# Designing a minibinder for a bacterial helix-turn-helix transcriptional regulator

The target is a bacterial helix-turn-helix transcriptional regulator.

Target sequence: MASHIQPDKRESDPVCQVFHRAIEIIGRRWTGAIIFALMKRPRRFCEFREAVPDLSDRLLTERLKELEECGILVREVSATRPIQVLYRLTPKGEALDPIFCALGDWARSFDANDAPAAAEAPSLS

Starting binder sequence: GFRAEFDSLVREFRSSTDQEEKRLAYRLAVRLVRDEFFRLGLLTPEVAARVDALQLVAVRWAAGPGEEAEAEGERAMEELLRLYAEVERARRSQ

Here is the predicted structure of the unmutated complex.
Amino acid sequence: MASHIQPDKRESDPVCQVFHRAIEIIGRRWTGAIIFALMKRPRRFCEFREAVPDLSDRLLTERLKELEECGILVREVSATRPIQVLYRLTPKGEALDPIFCALGDWARSFDANDAPAAAEAPSLS
Amino acid sequence: GFRAEFDSLVREFRSSTDQEEKRLAYRLAVRLVRDEFFRLGLLTPEVAARVDALQLVAVRWAAGPGEEAEAEGERAMEELLRLYAEVERARRSQ
């Protein structure tokens, strides 16, 4: 089948709805930071403050609920005392790890281009 | 440093009896090696493809834990050790 329908037939594809929705979820304010904090370990609500100190409790509650509803994390209630609520990435959430690594690389490259060449060791703990 | 951190993660991977702990140690070890390649400017398309494959092992392991996934993780750790040796050689050369 010839591609002779139009001389400049390289139509731009519309943004896939699945991709658009994913970006709308992970691109919300503080959402990436919450996910990144969970990449290292499951956390209790109060333990997010160390990783995301500028995030209010009200907004953290809202973002955690949204992420749970879309299947990126789960809220687990311990069966043992004292009863503890733990937030953990689902497999869907863990699959974001390579994406977040690449985003971090990009971000560091951008900052290095804006600042004098200083050797910055990434903090990996 | 880098070597001590990697050795610690490998030790945790090998000694853990909990699949979630093994998977986490593995994922963090892959990330550590990837980040070192990046820091050295050596994350070429070829190395990136190998790292991507190792990261996908962790994703599959999370989605379907069990004996087959753990065995895949063990084999993937061997490839990670080869990548580690490569970056360590490059690290000492720079």

Every structure and outcome here is a computed prediction, with no laboratory measurement behind it.

## 1. Arg34 to Asn

Mutating the binder's Arg34 to Asn is predicted to be deleterious relative to the starting design, which serves as the first reference. From binder helix 2, Arg34 rests against target Cys101 and forms a salt bridge with Asp105. Asn is shorter and uncharged, so it cannot supply that bridge, and the model finds no reliable placement for the variant.

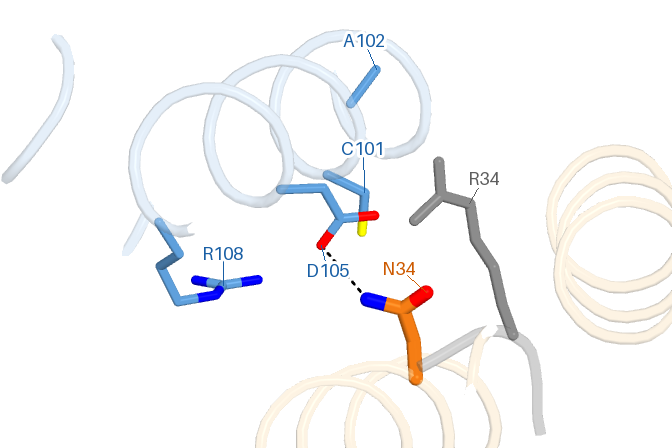
Binder Arg34 (old side chain, gray) to Asn (new, orange), with target Cys101, Ala102, Asp105 and Arg108 in blue. Dashes in these pictures mark polar contacts in a single prediction; the description keeps to bonds found in a majority of the models.

## 2. Leu24 to Arg, Arg31 to Leu and Phe38 to Gln

With these three helix 2 mutations, predicted affinity increases greatly. Leu24 only grazes target Met39 and Lys40, whereas Arg24 forms a salt bridge with Glu94, despite the nearby positive charge of Arg88. Arg31 lies against target Phe36 and Cys101; Leu31 instead meets Met39 and Asp97. Gln38 gives up the phenylalanine's packing against target Asp105 and merely brushes Asp105 and Arg108.

The binder also shifts, bringing its Arg23 against target Pro91 and its Val59 against Pro98. The gain cannot be assigned to any one mutation, and all three enter the new reference.

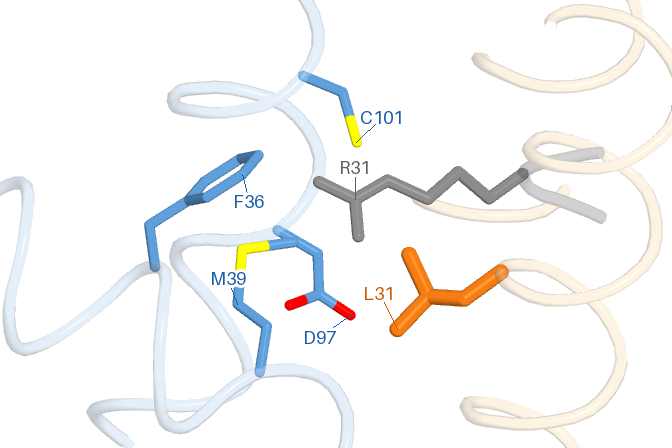
Binder Arg31 to Leu, with target Phe36, Met39, Asp97 and Cys101.

## 3. Leu28 to Arg

This variant underperforms the reference in silico. Leu28, in helix 2, packs against target Lys40, which Arg28 scarcely reaches, and binder Arg27 loses its hydrogen bond to the backbone of target Met39. A plausible reading is that leucine suits the hydrocarbon stem of the lysine, while another positive charge does not.

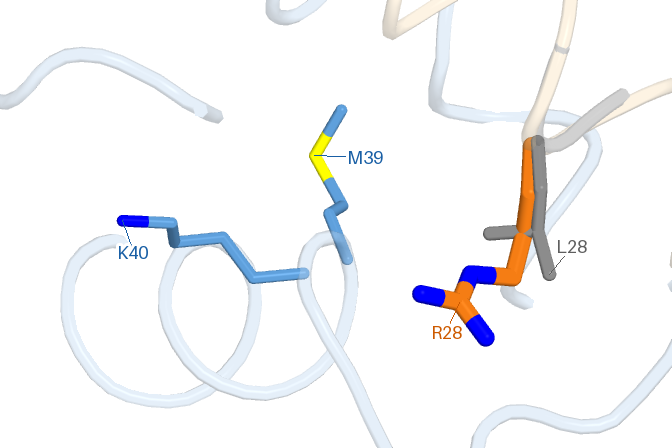
Binder Leu28 to Arg, with target Met39 and Lys40.

## 4. Arg27 to Asn

Asn in place of Arg27 is predicted to be strongly deleterious. This helix 2 arginine hydrogen-bonds to the backbone of target Met39, and both packs and forms salt bridges with Glu94 and Asp97. Asn probably lacks the reach and charge to tie these sites together, and no dependable complex emerges.

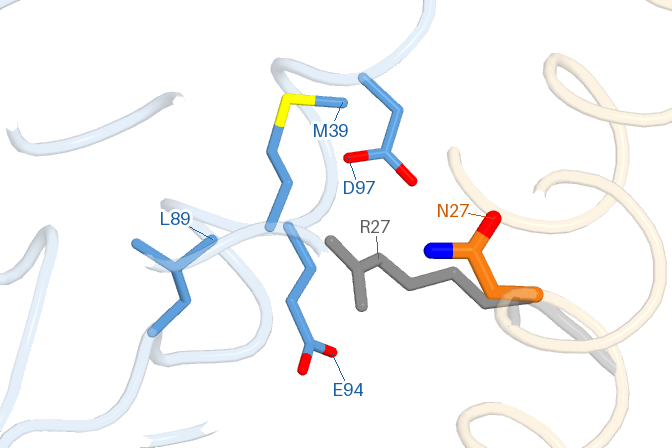
Binder Arg27 to Asn, overlaid on the reference pose, with target Met39, Leu89, Glu94 and Asp97.

## 5. Arg34 to Gln

Predicted affinity decreases sharply when Arg34 becomes Gln. In the reference, Arg34 packs against target Cys101, hydrogen-bonds to its backbone and pairs with Asp105, although Arg108 is close. The variant's position on the target is uncertain. Gln is longer than Asn but equally uncharged, which suggests that a polar amide cannot replace the salt bridge.

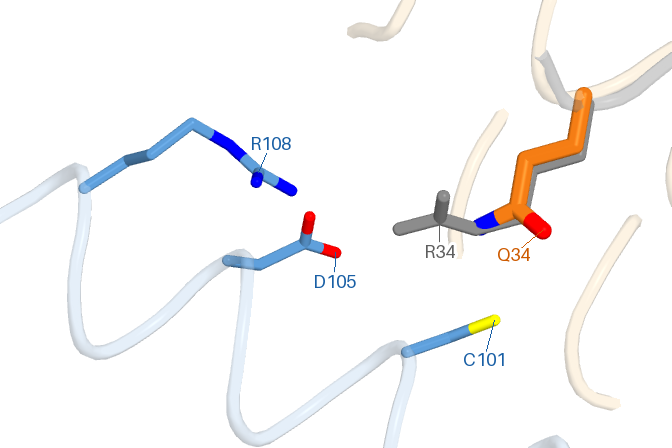
Binder Arg34 to Gln, overlaid on the reference pose, with target Cys101, Asp105 and Arg108.

## 6. Leu31 to Ile

The Ile31 variant underperforms in silico. Leu31 lies against target Met39 and Asp97, but its isomer packs against Lys40 instead. Binder Arg27 also loses its packing with target Asp97, and binder Arg34 its hydrogen bond to the Cys101 backbone. Branching closer to the main chain may disturb the fit of these neighbors.

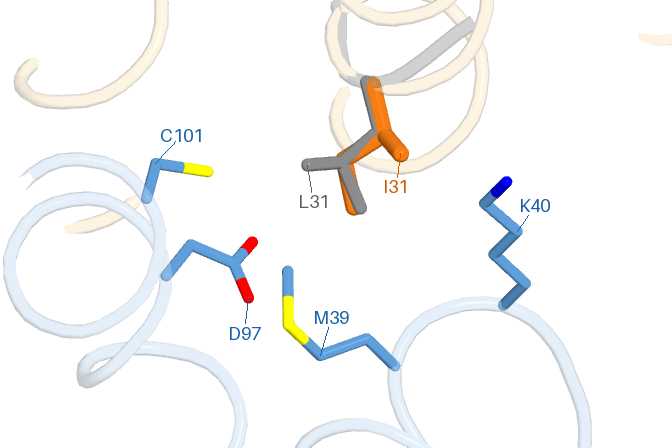
Binder Leu31 to Ile, with target Met39, Lys40, Asp97 and Cys101.

## 7. Gln38 to Glu

Changing Gln38 to Glu is predicted to be neutral. Where Gln only skims target Asp105 and Arg108, Glu forms a salt bridge with Arg108 but brings its negative charge close to Asp105. Attraction and repulsion may cancel, and the reference keeps Gln.

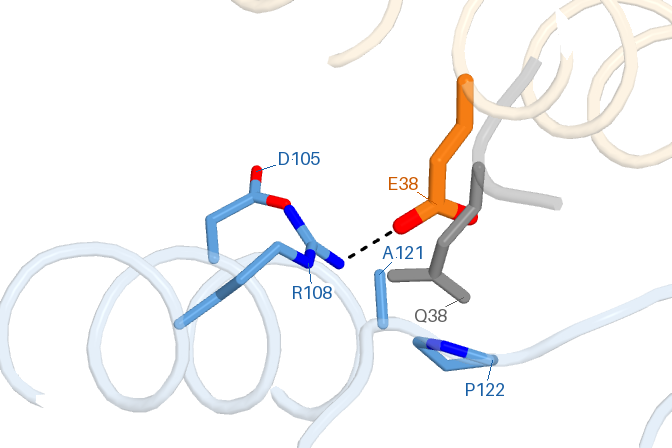
Binder Gln38 to Glu, with target Asp105, Arg108, Ala121 and Pro122.

## 8. Gln38 to Tyr

Mutating Gln38 to Tyr leaves predicted affinity essentially unchanged. The ring replaces glancing contacts with packing against target Arg108 and Pro122, to no evident benefit. Since amide, acid and aromatic side chains fare alike, this position seems to contribute little. Gln stays.

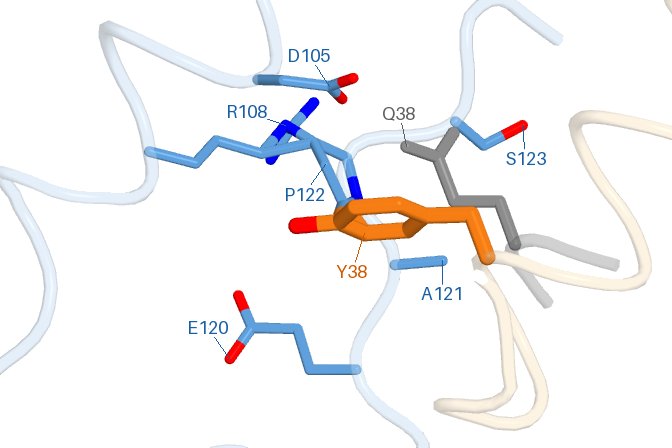
Binder Gln38 to Tyr, with target Asp105, Arg108 and Pro122 among the residues drawn.

## 9. Leu80 to Val

Replacing Leu80 with Val is predicted to be beneficial, and the variant becomes the reference. Neither side chain makes consistent contact with the target from this site in helix 4, so the contacts do not explain the gain. An effect on the binder's own helical packing is possible.

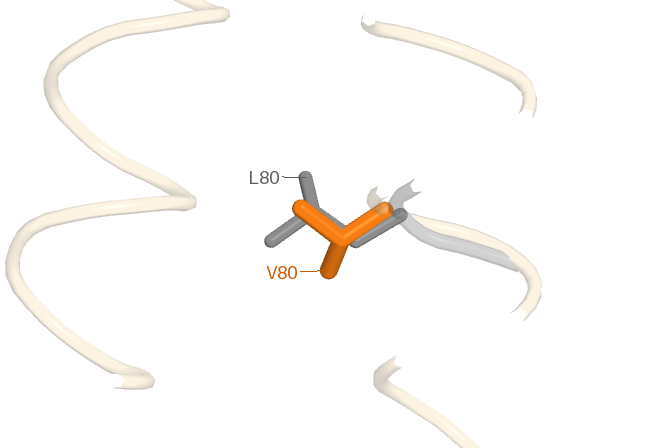
Binder Leu80 to Val, with no target residue close enough to be drawn.

## 10. Arg24 to Tyr, Leu31 to Gln and Ala62 to Asp

Together, these mutations make predicted affinity decrease steeply. In the reference, Arg24 pairs with target Glu94, Leu31 lies against Met39, Lys40 and Asp97, and Ala62 in helix 3 sits against Pro91. The variant removes a positive charge and makes two nonpolar sites polar. It has no well-defined bound arrangement, and the effects cannot be separated.

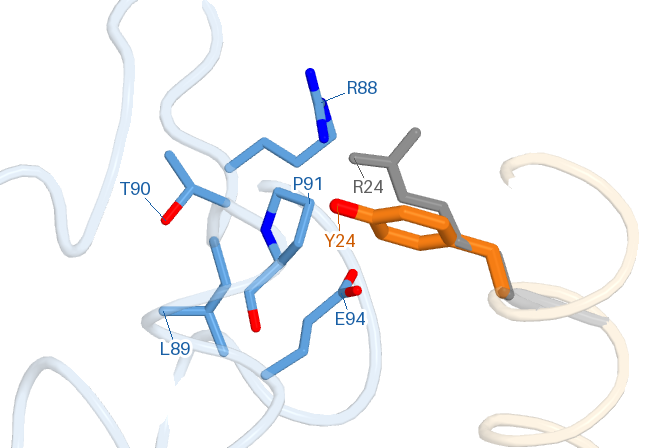
Binder Arg24 to Tyr, overlaid on the reference pose, with target Arg88, Pro91 and Glu94 among the residues drawn.

## 11. Leu31 to Phe

Phe at position 31 underperforms by a wide margin in silico. It retains the leucine's contacts with target Met39 and Lys40, but touches Cys101 in place of Asp97. Like Ile, it is hydrophobic yet misses Asp97, suggesting that this site depends on leucine's particular shape.

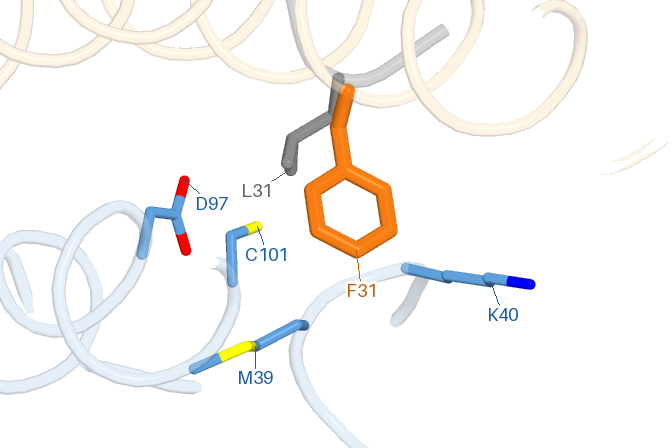
Binder Leu31 to Phe, with target Met39, Lys40, Asp97 and Cys101.

## 12. Arg27 to Met, Arg34 to Glu and Leu56 to Phe

This combination is predicted to be highly deleterious, and the model cannot settle on a complex. Met27 cannot reproduce the arginine's salt bridges with target Glu94 and Asp97, and Glu34 would face Asp105 with a like charge. Leu56, in helix 3, only grazes target Pro98. Earlier single mutations make the lost arginines the likely cause, while the effect of Phe56 remains unknown.

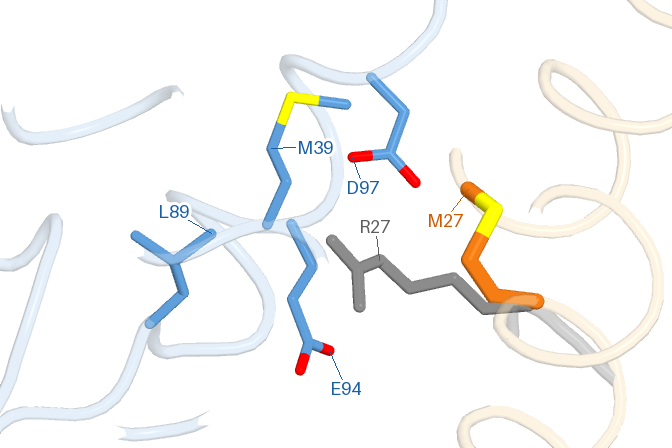
Binder Arg27 to Met, overlaid on the reference pose, with target Met39, Leu89, Glu94 and Asp97.

## 13. Arg24 to Leu

Returning Arg24 to its original Leu greatly decreases predicted affinity. The salt bridge with target Glu94 gives way to a faint contact, and the binder shifts. Its Arg27 loses the bridge to Glu94 as well, while its Arg23 and Ala62 come away from target Pro91. This isolated reversal suggests that Arg24 helps set the pose and contributes to the gain in variant 2.

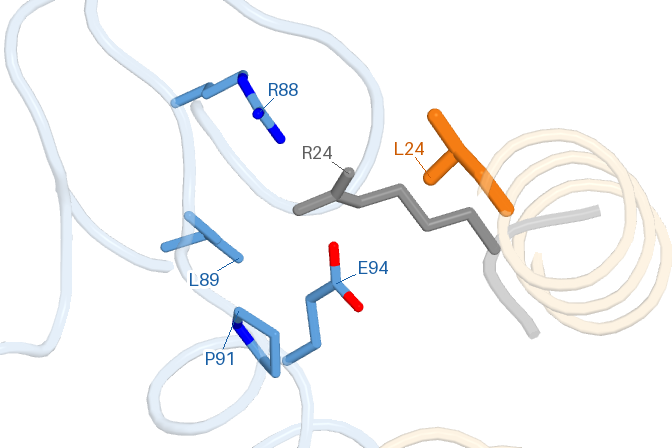
Binder Arg24 to Leu, with target Arg88, Leu89, Pro91 and Glu94.

## 14. Asp35 to Arg

Mutating Asp35 to Arg is predicted to be deleterious. From helix 2, Asp35 forms a salt bridge with target Lys40. Arg packs against Lys40 and Ser123, but turns attraction into repulsion, which apparently outweighs the added contact.

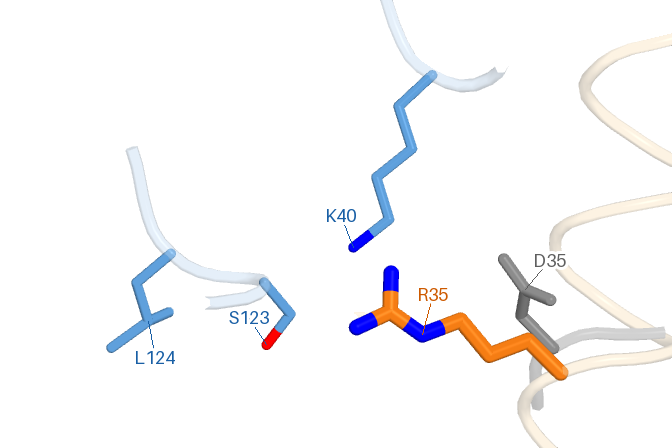
Binder Asp35 to Arg, with target Lys40, Ser123 and Leu124.

## 15. Arg24 to Glu, Leu31 to Ile and Arg34 to Tyr

The triple variant severely underperforms in silico and cannot be placed reliably on the target. Glu24 would confront target Glu94 with a like charge, Ile31 alters the shape that fits against Met39 and Asp97, and Tyr34 cannot form the salt bridge with Asp105. Each position is sensitive alone, so all three mutations may contribute.

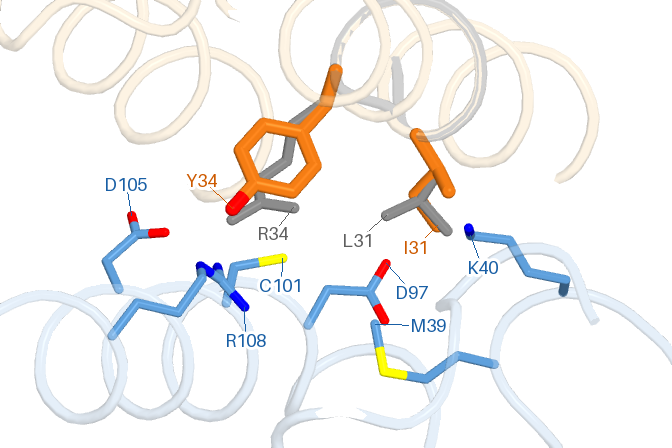
Binder Arg34 to Tyr and Leu31 to Ile, overlaid on the reference pose, with target Met39, Lys40, Asp97, Cys101, Asp105 and Arg108.

## 16. Asp52 to Thr

Predicted affinity increases when Asp52 becomes Thr, and this mutation joins the reference. Asp52, in helix 3, only brushes target Pro98, and Thr makes no lasting target contact. Removing a negative charge near an acidic surface might help, but no new interaction accounts for the result.

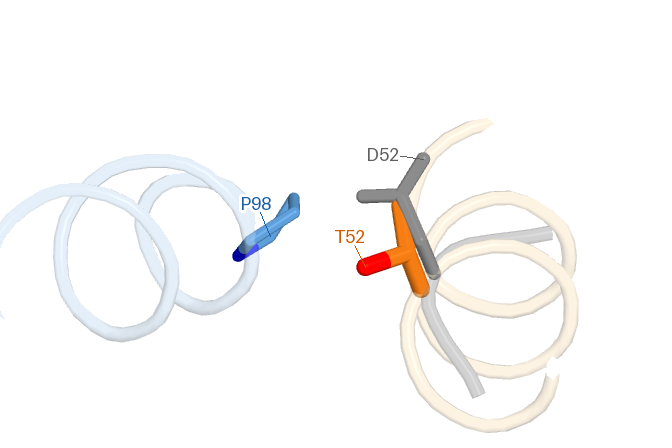
Binder Asp52 to Thr, with target Pro98.

## 17. Arg23 to Asp

The mutation of Arg23 to Asp is predicted to be strongly deleterious. This helix 2 arginine lies against target Pro91 and forms a salt bridge with Glu94. A short, acidic side chain would probably lose the packing and repel the glutamate, and the model yields no trustworthy bound pose.

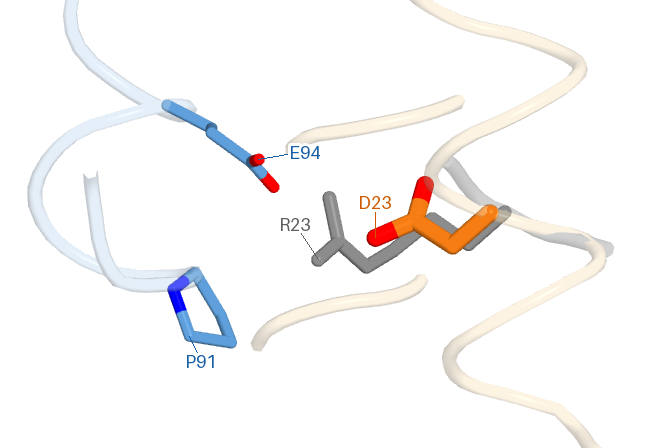
Binder Arg23 to Asp, overlaid on the reference pose, with target Pro91 and Glu94.

## The resulting design

The best design is variant 16, which carries Leu24 to Arg, Arg31 to Leu, Phe38 to Gln, Asp52 to Thr and Leu80 to Val. It far outperforms the starting design in silico, and its interface is predicted with confidence.

Final binder sequence: GFRAEFDSLVREFRSSTDQEEKRRAYRLAVLLVRDEFQRLGLLTPEVAARVTALQLVAVRWAAGPGEEAEAEGERAMEEVLRLYAEVERARRSQ

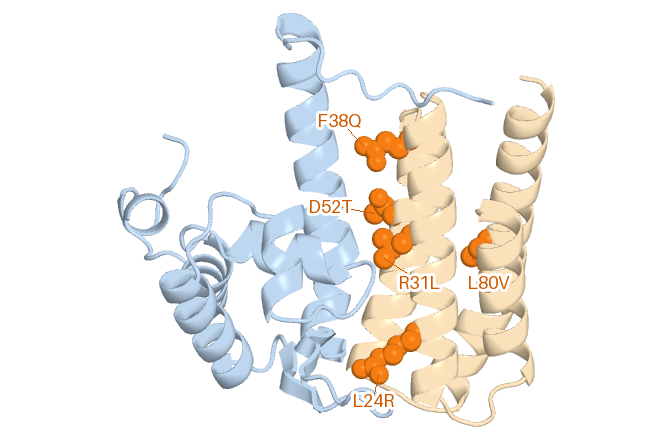
The final complex, with the target pale blue, the binder pale orange and side chains that differ from the start as orange spheres.

## What this target wants from a binder

The predictions favor long, positively charged side chains along binder helix 2, facing the target's acidic helix. Arg23 and Arg24 pair with target Glu94, Arg27 with Glu94 and Asp97, and Arg34 with Asp105. Arg27 also holds the backbone of target Met39.

Beside target Lys40, the preference changes to nonpolar Leu28 and acidic Asp35. Binder position 31 favors leucine, packed against target Asp97. From helix 3, Gln55, Val59 and Ala62 cover target Pro91, Ala95, Asp97 and Pro98, although none is mutated alone. Binder position 38 accepts Gln, Glu or Tyr, and Thr52 and Val80 are favored for reasons the contacts leave open.

The predictions argue against neutralizing or reversing the four interface arginines, placing a positive charge beside target Lys40, and exchanging binder Leu31 for a β-branched or aromatic side chain.